Engineer: The target is mouse Lithostathine-2: QVAEEDFPLAEKDLPSAKINCPEGANAYGSYCYYLIEDRLTWGEADLFCQNMNAGHLVSILSQAESNFVASLVKESGTTASNVWTGLHDPKSNRRWHWSSGSLFLFKSWATGAPSTANRGYCVSLTSNTAYKKWKDENCEAQYSFVCKFRA
The starting design is an 83-residue minibinder: QLSSLERLRSSLPFRKAELREVQEQMAQLKADFKALVAASGGGALGSPAAREYERRLSALERRFLRIIAAIQRERRRLRRQQQ
Where do they meet?

Analyst: Every structure and binding effect here is a model's plausible estimate, not a measurement. Binder helix 2 sets F64, L65 and I68 against a hydrophobic patch of target P22, Y34, F48, M52 and F149. Binder Q72 hydrogen-bonds to the backbone of target L35 and E37, while binder R73, R75 and R79 form salt bridges with target E23, D38 and E37, respectively. From binder helix 1, L19 meets target F48, and M26 meets target N51.

Engineer: Round 1 gives the binder K16H/Q23H/I68V. Is that a predicted upgrade over the start?

Analyst: No, a sideways move. H16 gains a hydrogen bond to target D38, H23 gains one to target N51, and the smaller V68 still reaches target Y34 and F48. Elsewhere, binder F64 loses target M52. The start remains the current lead.

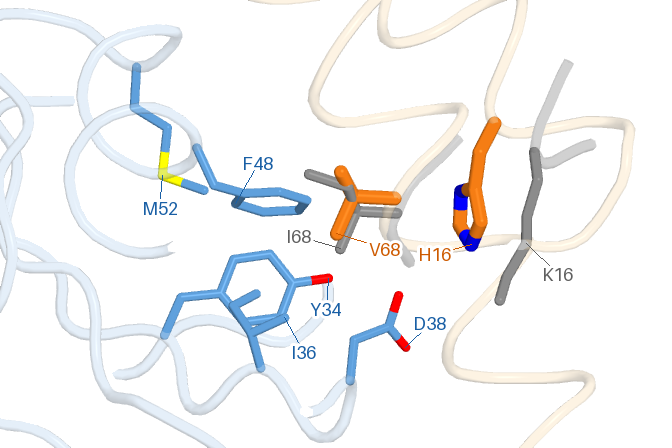
I68V and K16H near target Y34, D38 and F48, with old side chains gray, new ones orange and target residues blue. Only one of the repeated predictions is pictured each time, with dashes for its possible hydrogen bonds; the text follows the consensus of the predictions, so the two can differ.

Engineer: Does F64Q/L65T/Q72I retain, exceed or fall short of the current lead's predicted binding?

Analyst: It falls far short, and the model cannot place it reliably. Polar residues at 64 and 65 probably suit the hydrophobic patch poorly, and isoleucine cannot make Q72's side-chain hydrogen bonds. No substitution is isolated.

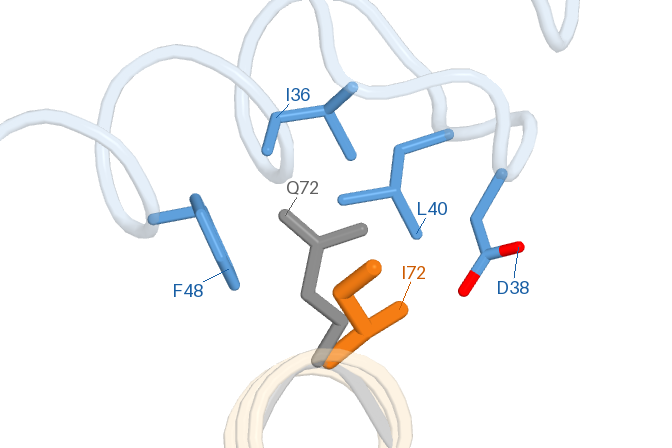
Q72I near target I36, D38, L40 and F48, with the old binder laid onto the new pose.

Engineer: Does modelled binding get worse or better with E61Q/I68V?

Analyst: Better, most likely, so this becomes the current lead. Q61 drops a negative charge but rests on target N53 as before, and V68 keeps target Y34 and F48. Such similar contacts don't explain the gain.

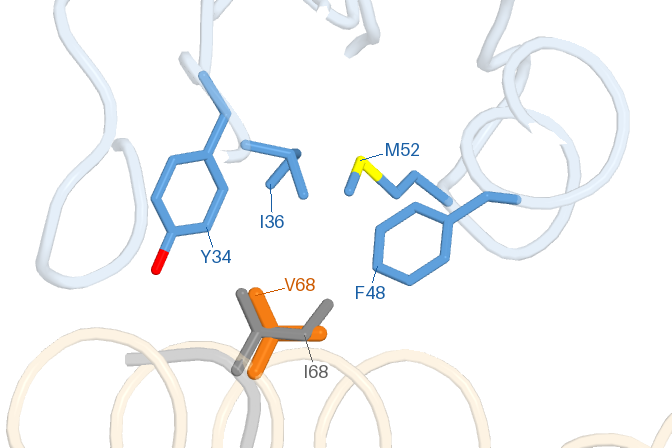
I68V beside target Y34, I36, F48 and M52.

Engineer: Does I71H/Q72Y/R75Y retain less predicted affinity than the current lead?

Analyst: Yes, far less. Y72 spreads over target Y34, I36 and E37, with backbone hydrogen bonds shifting from L35 and E37 to E37 and D38. Y75 trades the salt bridge to target D38 for a hydrogen bond to E37, and position 71 stays unengaged. Binder L19 loses target F48 and binder L65 loses target Y34, so the bulky rings may disturb the central packing.

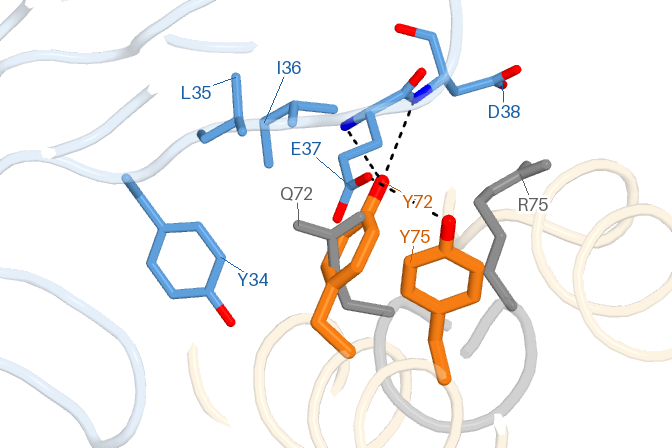
Q72Y and R75Y along target Y34 through D38.

Engineer: Is M26Y/R73M/R79Y a predicted upgrade in round 5?

Analyst: No, a large downgrade. Y26 extends beyond target N51 to M52 and the N53 backbone, but M73 and Y79 make no lasting contact. Losing the salt bridges to target E23 and E37 is a plausible cause.

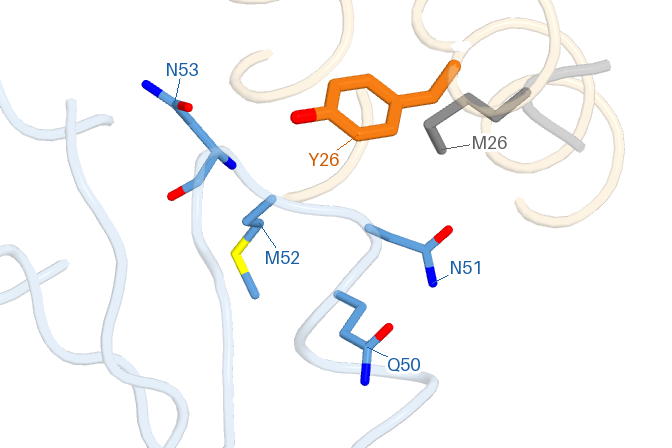
M26Y beside target Q50, N51, M52 and N53.

Engineer: Determine whether R7E/Q23M/M26H retains, exceeds or falls short of the current lead's computed binding.

Analyst: It slightly exceeds it and becomes the current lead. Where Q23 only grazes target N51, M23 lies against both F48 and N51, plausibly because methionine's flexible, nonpolar chain suits an aromatic neighbour. H26 keeps the packing on target N51 and adds a hydrogen bond to it. Position 7 stays off the interface. The credit belongs to the set.

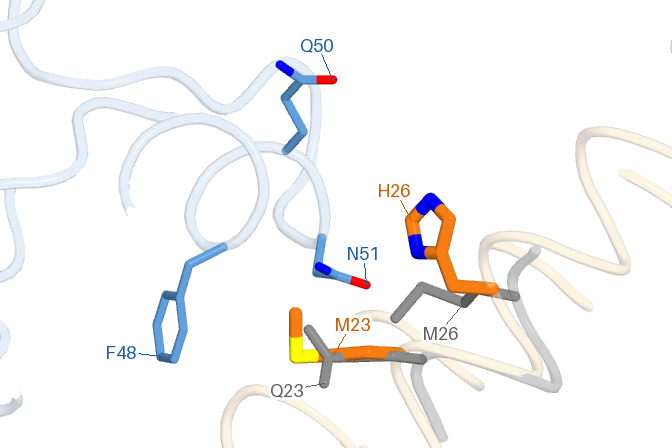
M26H and Q23M near target F48, Q50 and N51.

Engineer: Is binding expected to get worse or better with E7R/H26I/Q72H?

Analyst: Most likely neither. I26 still touches target N51 but cannot hydrogen-bond through its side chain. H72 exchanges glutamine's hydrogen bonds for packing against target E23, G24 and Y34, and R7 is unengaged. A new salt bridge from binder K16 to target D38 may offset the losses.

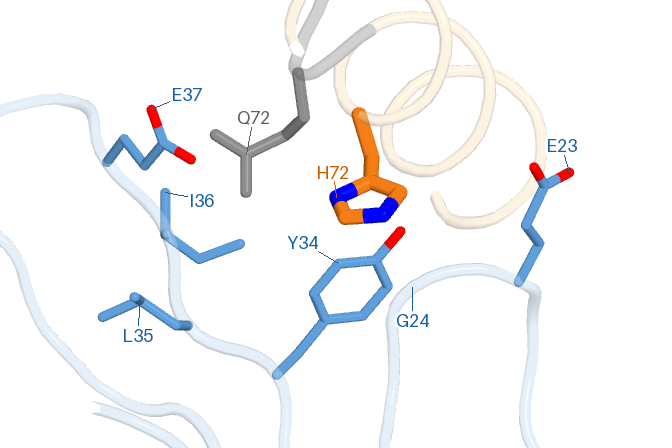
Q72H among target E23, G24, Y34, L35 and E37.

Engineer: Does R15Y/L19R/Q72K retain less modelled affinity?

Analyst: Probably, yes. R19 keeps leucine's contact with target F48 and adds a salt bridge to D38. K72 hydrogen-bonds to the backbone of target G24 instead of L35 and E37, and position 15 stays out of contact. These contacts give no clear cause.

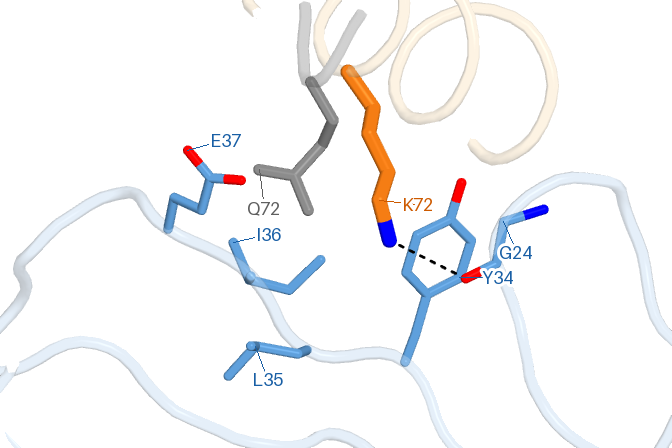
Q72K near target G24, L35 and E37.

Engineer: Is round 9's L19R/G46S/Q72K an upgrade in predicted binding?

Analyst: No, a steep downgrade. R19 again bridges to target D38, and S46 sits in a binder loop without engaging the target. K72 touches target Y34 and keeps the backbone bond to L35, but not E37. Binder H26 loses its hydrogen bond to target N51, and binder A69 leaves target E23, which may contribute.

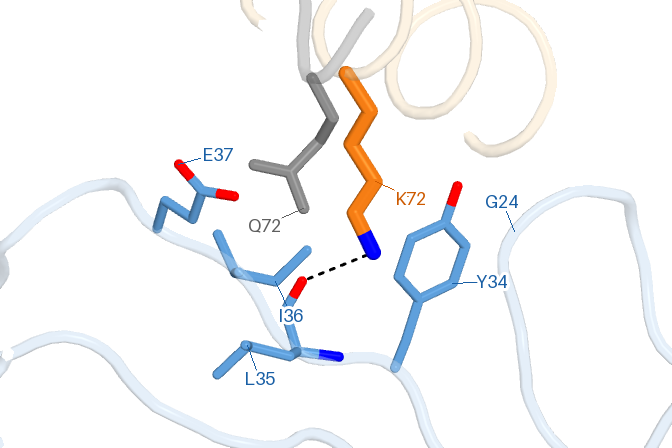
Q72K beside target Y34, L35 and E37.

Engineer: Does E24D/H26Q/V68I retain, exceed or fall short of the current lead's expected binding?

Analyst: It retains it. Q26 hydrogen-bonds to target N51 as histidine does, and also reaches its backbone. Position 24 stays unengaged. I68 covers target Y34 and F48 just as valine does, suggesting either branched side chain fits.

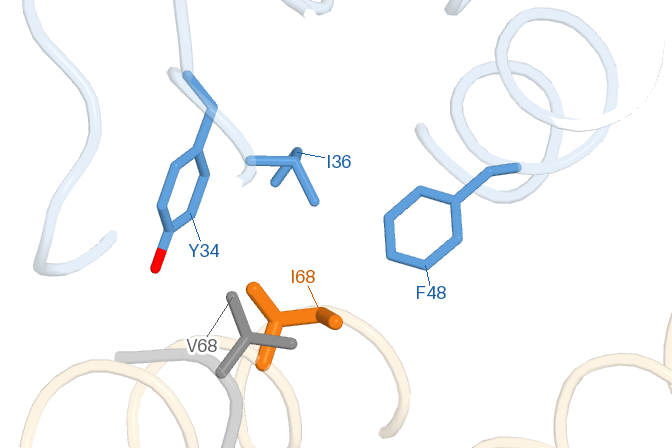
V68I against target Y34, I36 and F48.

Engineer: Does predicted binding get worse or better with just L19R/G46S?

Analyst: Most likely neither. R19 keeps target F48 and adds the D38 salt bridge without evident benefit, while S46 contacts nothing on the target. Round 9 differs only by Q72K, which implicates that substitution in this particular background.

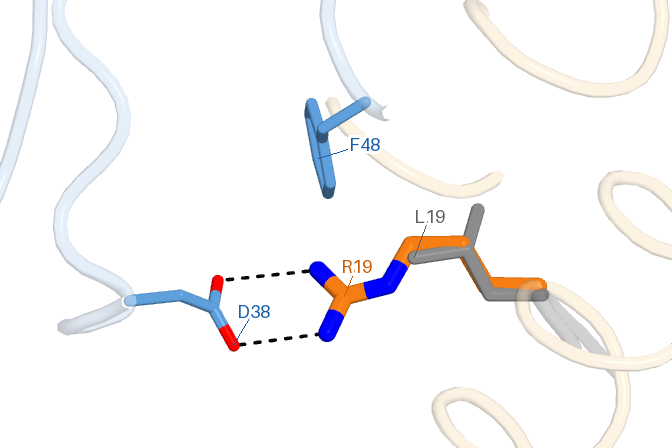
L19R near target D38 and F48.

Engineer: Does H26Q/Q61E/R66D retain less computed affinity?

Analyst: No, about the same, so round 6's design is still the current lead. Q26 again adds a bond to the backbone of target N51. E61 lies against target M52 and N53 like glutamine, so charge there seems tolerated. Position 66 remains off the interface.

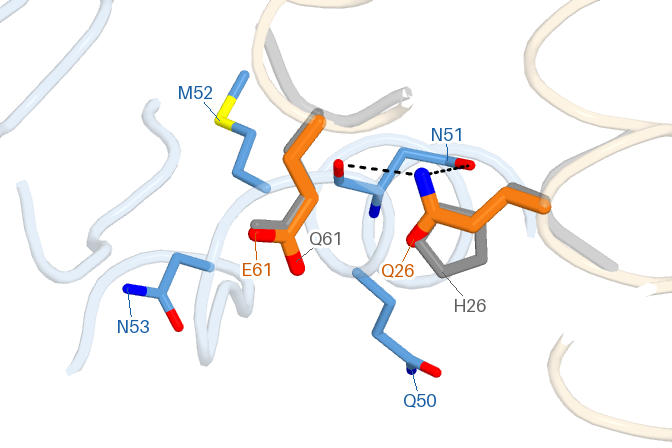
Q61E and H26Q along target Q50 through N53.

Engineer: Is P13A/L19R/Q72K a predicted upgrade?

Analyst: Yes, and it becomes the current lead. R19 adds the salt bridge to target D38 while keeping F48. K72 gives up glutamine's hydrogen bonds and only brushes target G24, Y34, L35 and E37. Position 13 makes no contact, though replacing proline may steady helix 1. The same L19R/Q72K pair appears in rounds 8 and 9, so context seems to matter in a way the contacts don't explain.

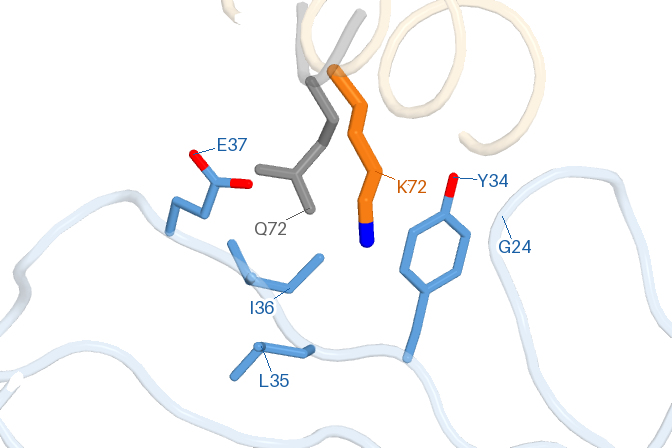
Q72K near target G24, Y34, L35 and E37.

Engineer: Determine whether R66Q/Q81E retains, exceeds or falls short of the current lead's modelled binding.

Analyst: It retains it. Neither helix 2 position engages the target before or after, which probably explains why their charges matter little.

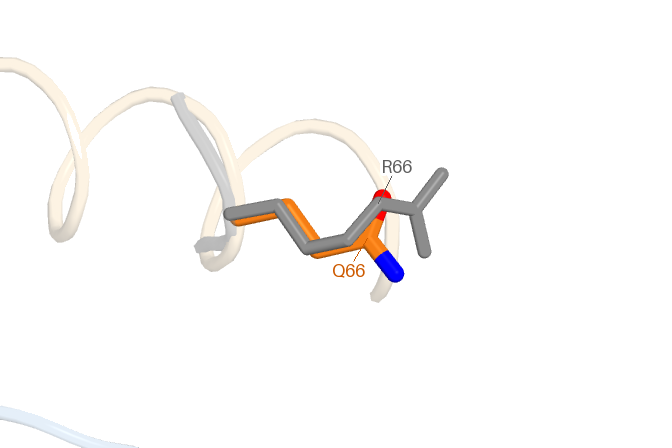
R66Q, with no target residue close enough to draw.

Engineer: Is binding expected to get worse or better with K30Y/R75K/R79N?

Analyst: Much worse, most likely, with no dependable placement. K30 only skims target Q50, whereas R75 and R79 pair with target D38 and E37. Lysine's shorter reach and asparagine's lack of charge may undermine that pairing, though the bulky Y30 could also contribute.

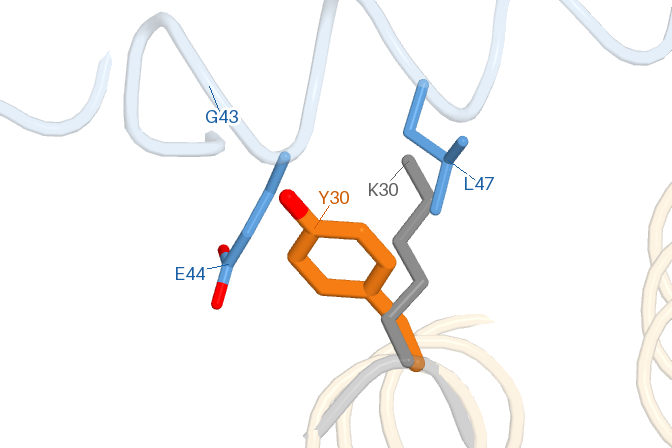
K30Y near target G43, E44 and L47, with the old binder laid onto the new pose.

Engineer: Does F64K/A69L/K72H retain less predicted affinity?

Analyst: Yes, far less, and the pose is too uncertain to read new contacts. Lysine puts a charge where F64 covers target F48, N51 and M52, a likely mismatch. Leucine may crowd the spot where A69 meets target E23. The effect of replacing the loosely engaged K72 can't be separated.

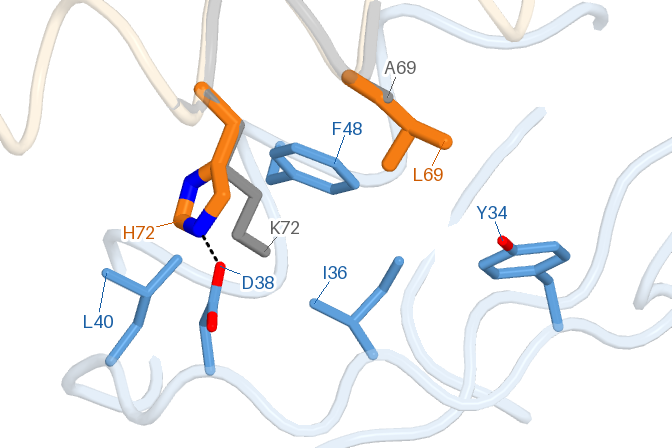
K72H and A69L near target Y34, I36, D38 and F48, with the old binder laid onto the new pose.

Engineer: Is V22Y/F64L/R73Y an upgrade in computed binding?

Analyst: No, a large downgrade, again without a trustworthy pose. Leucine is hydrophobic but lacks F64's broad ring, and Y73 cannot form the salt bridge to target E23. Y22 adds bulk where valine just reaches target N51. Any of these could be responsible.

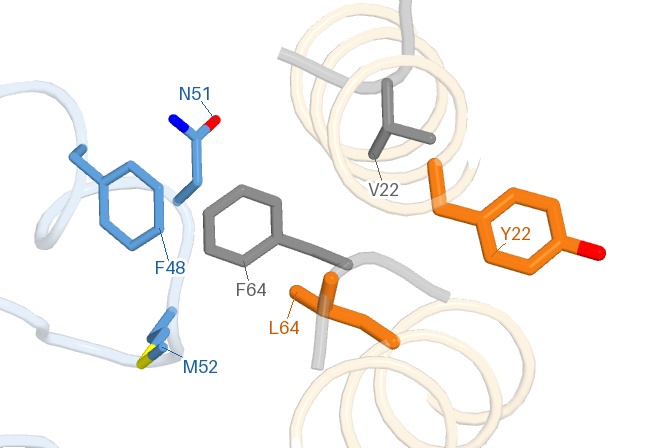
F64L and V22Y near target F48, N51 and M52.

Engineer: Which design comes out best overall?

Analyst: Round 13's, which is predicted to bind far better than the start, with a confidently modelled interface. It carries R7E/P13A/L19R/Q23M/M26H/E61Q/I68V/Q72K: QLSSLEELRSSLAFRKAERREVMEQHAQLKADFKALVAASGGGALGSPAAREYERRLSALQRRFLRIVAAIKRERRRLRRQQQ

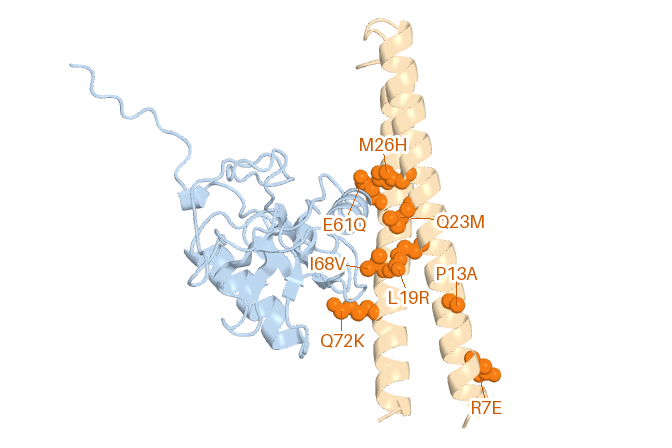
The whole final complex, with the target pale blue, the binder pale orange and side chains that differ from the start as orange spheres.

Engineer: What does this target want from a binder?

Analyst: The predictions favor a hydrophobic centre on binder helix 2: aromatic F64 over target F48 and M52, L65 against target P22, Y34, M52 and F149, and valine or isoleucine at 68, with a small residue at 69. They also favor binder arginines at 73, 75 and 79, facing target E23, D38 and E37.

On helix 1, they favor methionine at 23 against target F48 and N51, alongside histidine or glutamine at 26. Binder position 19 accepts leucine or arginine, and 61 accepts glutamine or glutamate. Lysine at 72 depends on context, appearing in an improved design only together with P13A and L19R.

They disfavor combinations that make the centre polar, replace F64 or remove those helix 2 arginines. Because the substitutions come in groups, these preferences are inferences, and an added hydrogen bond or salt bridge does not by itself promise better predicted binding.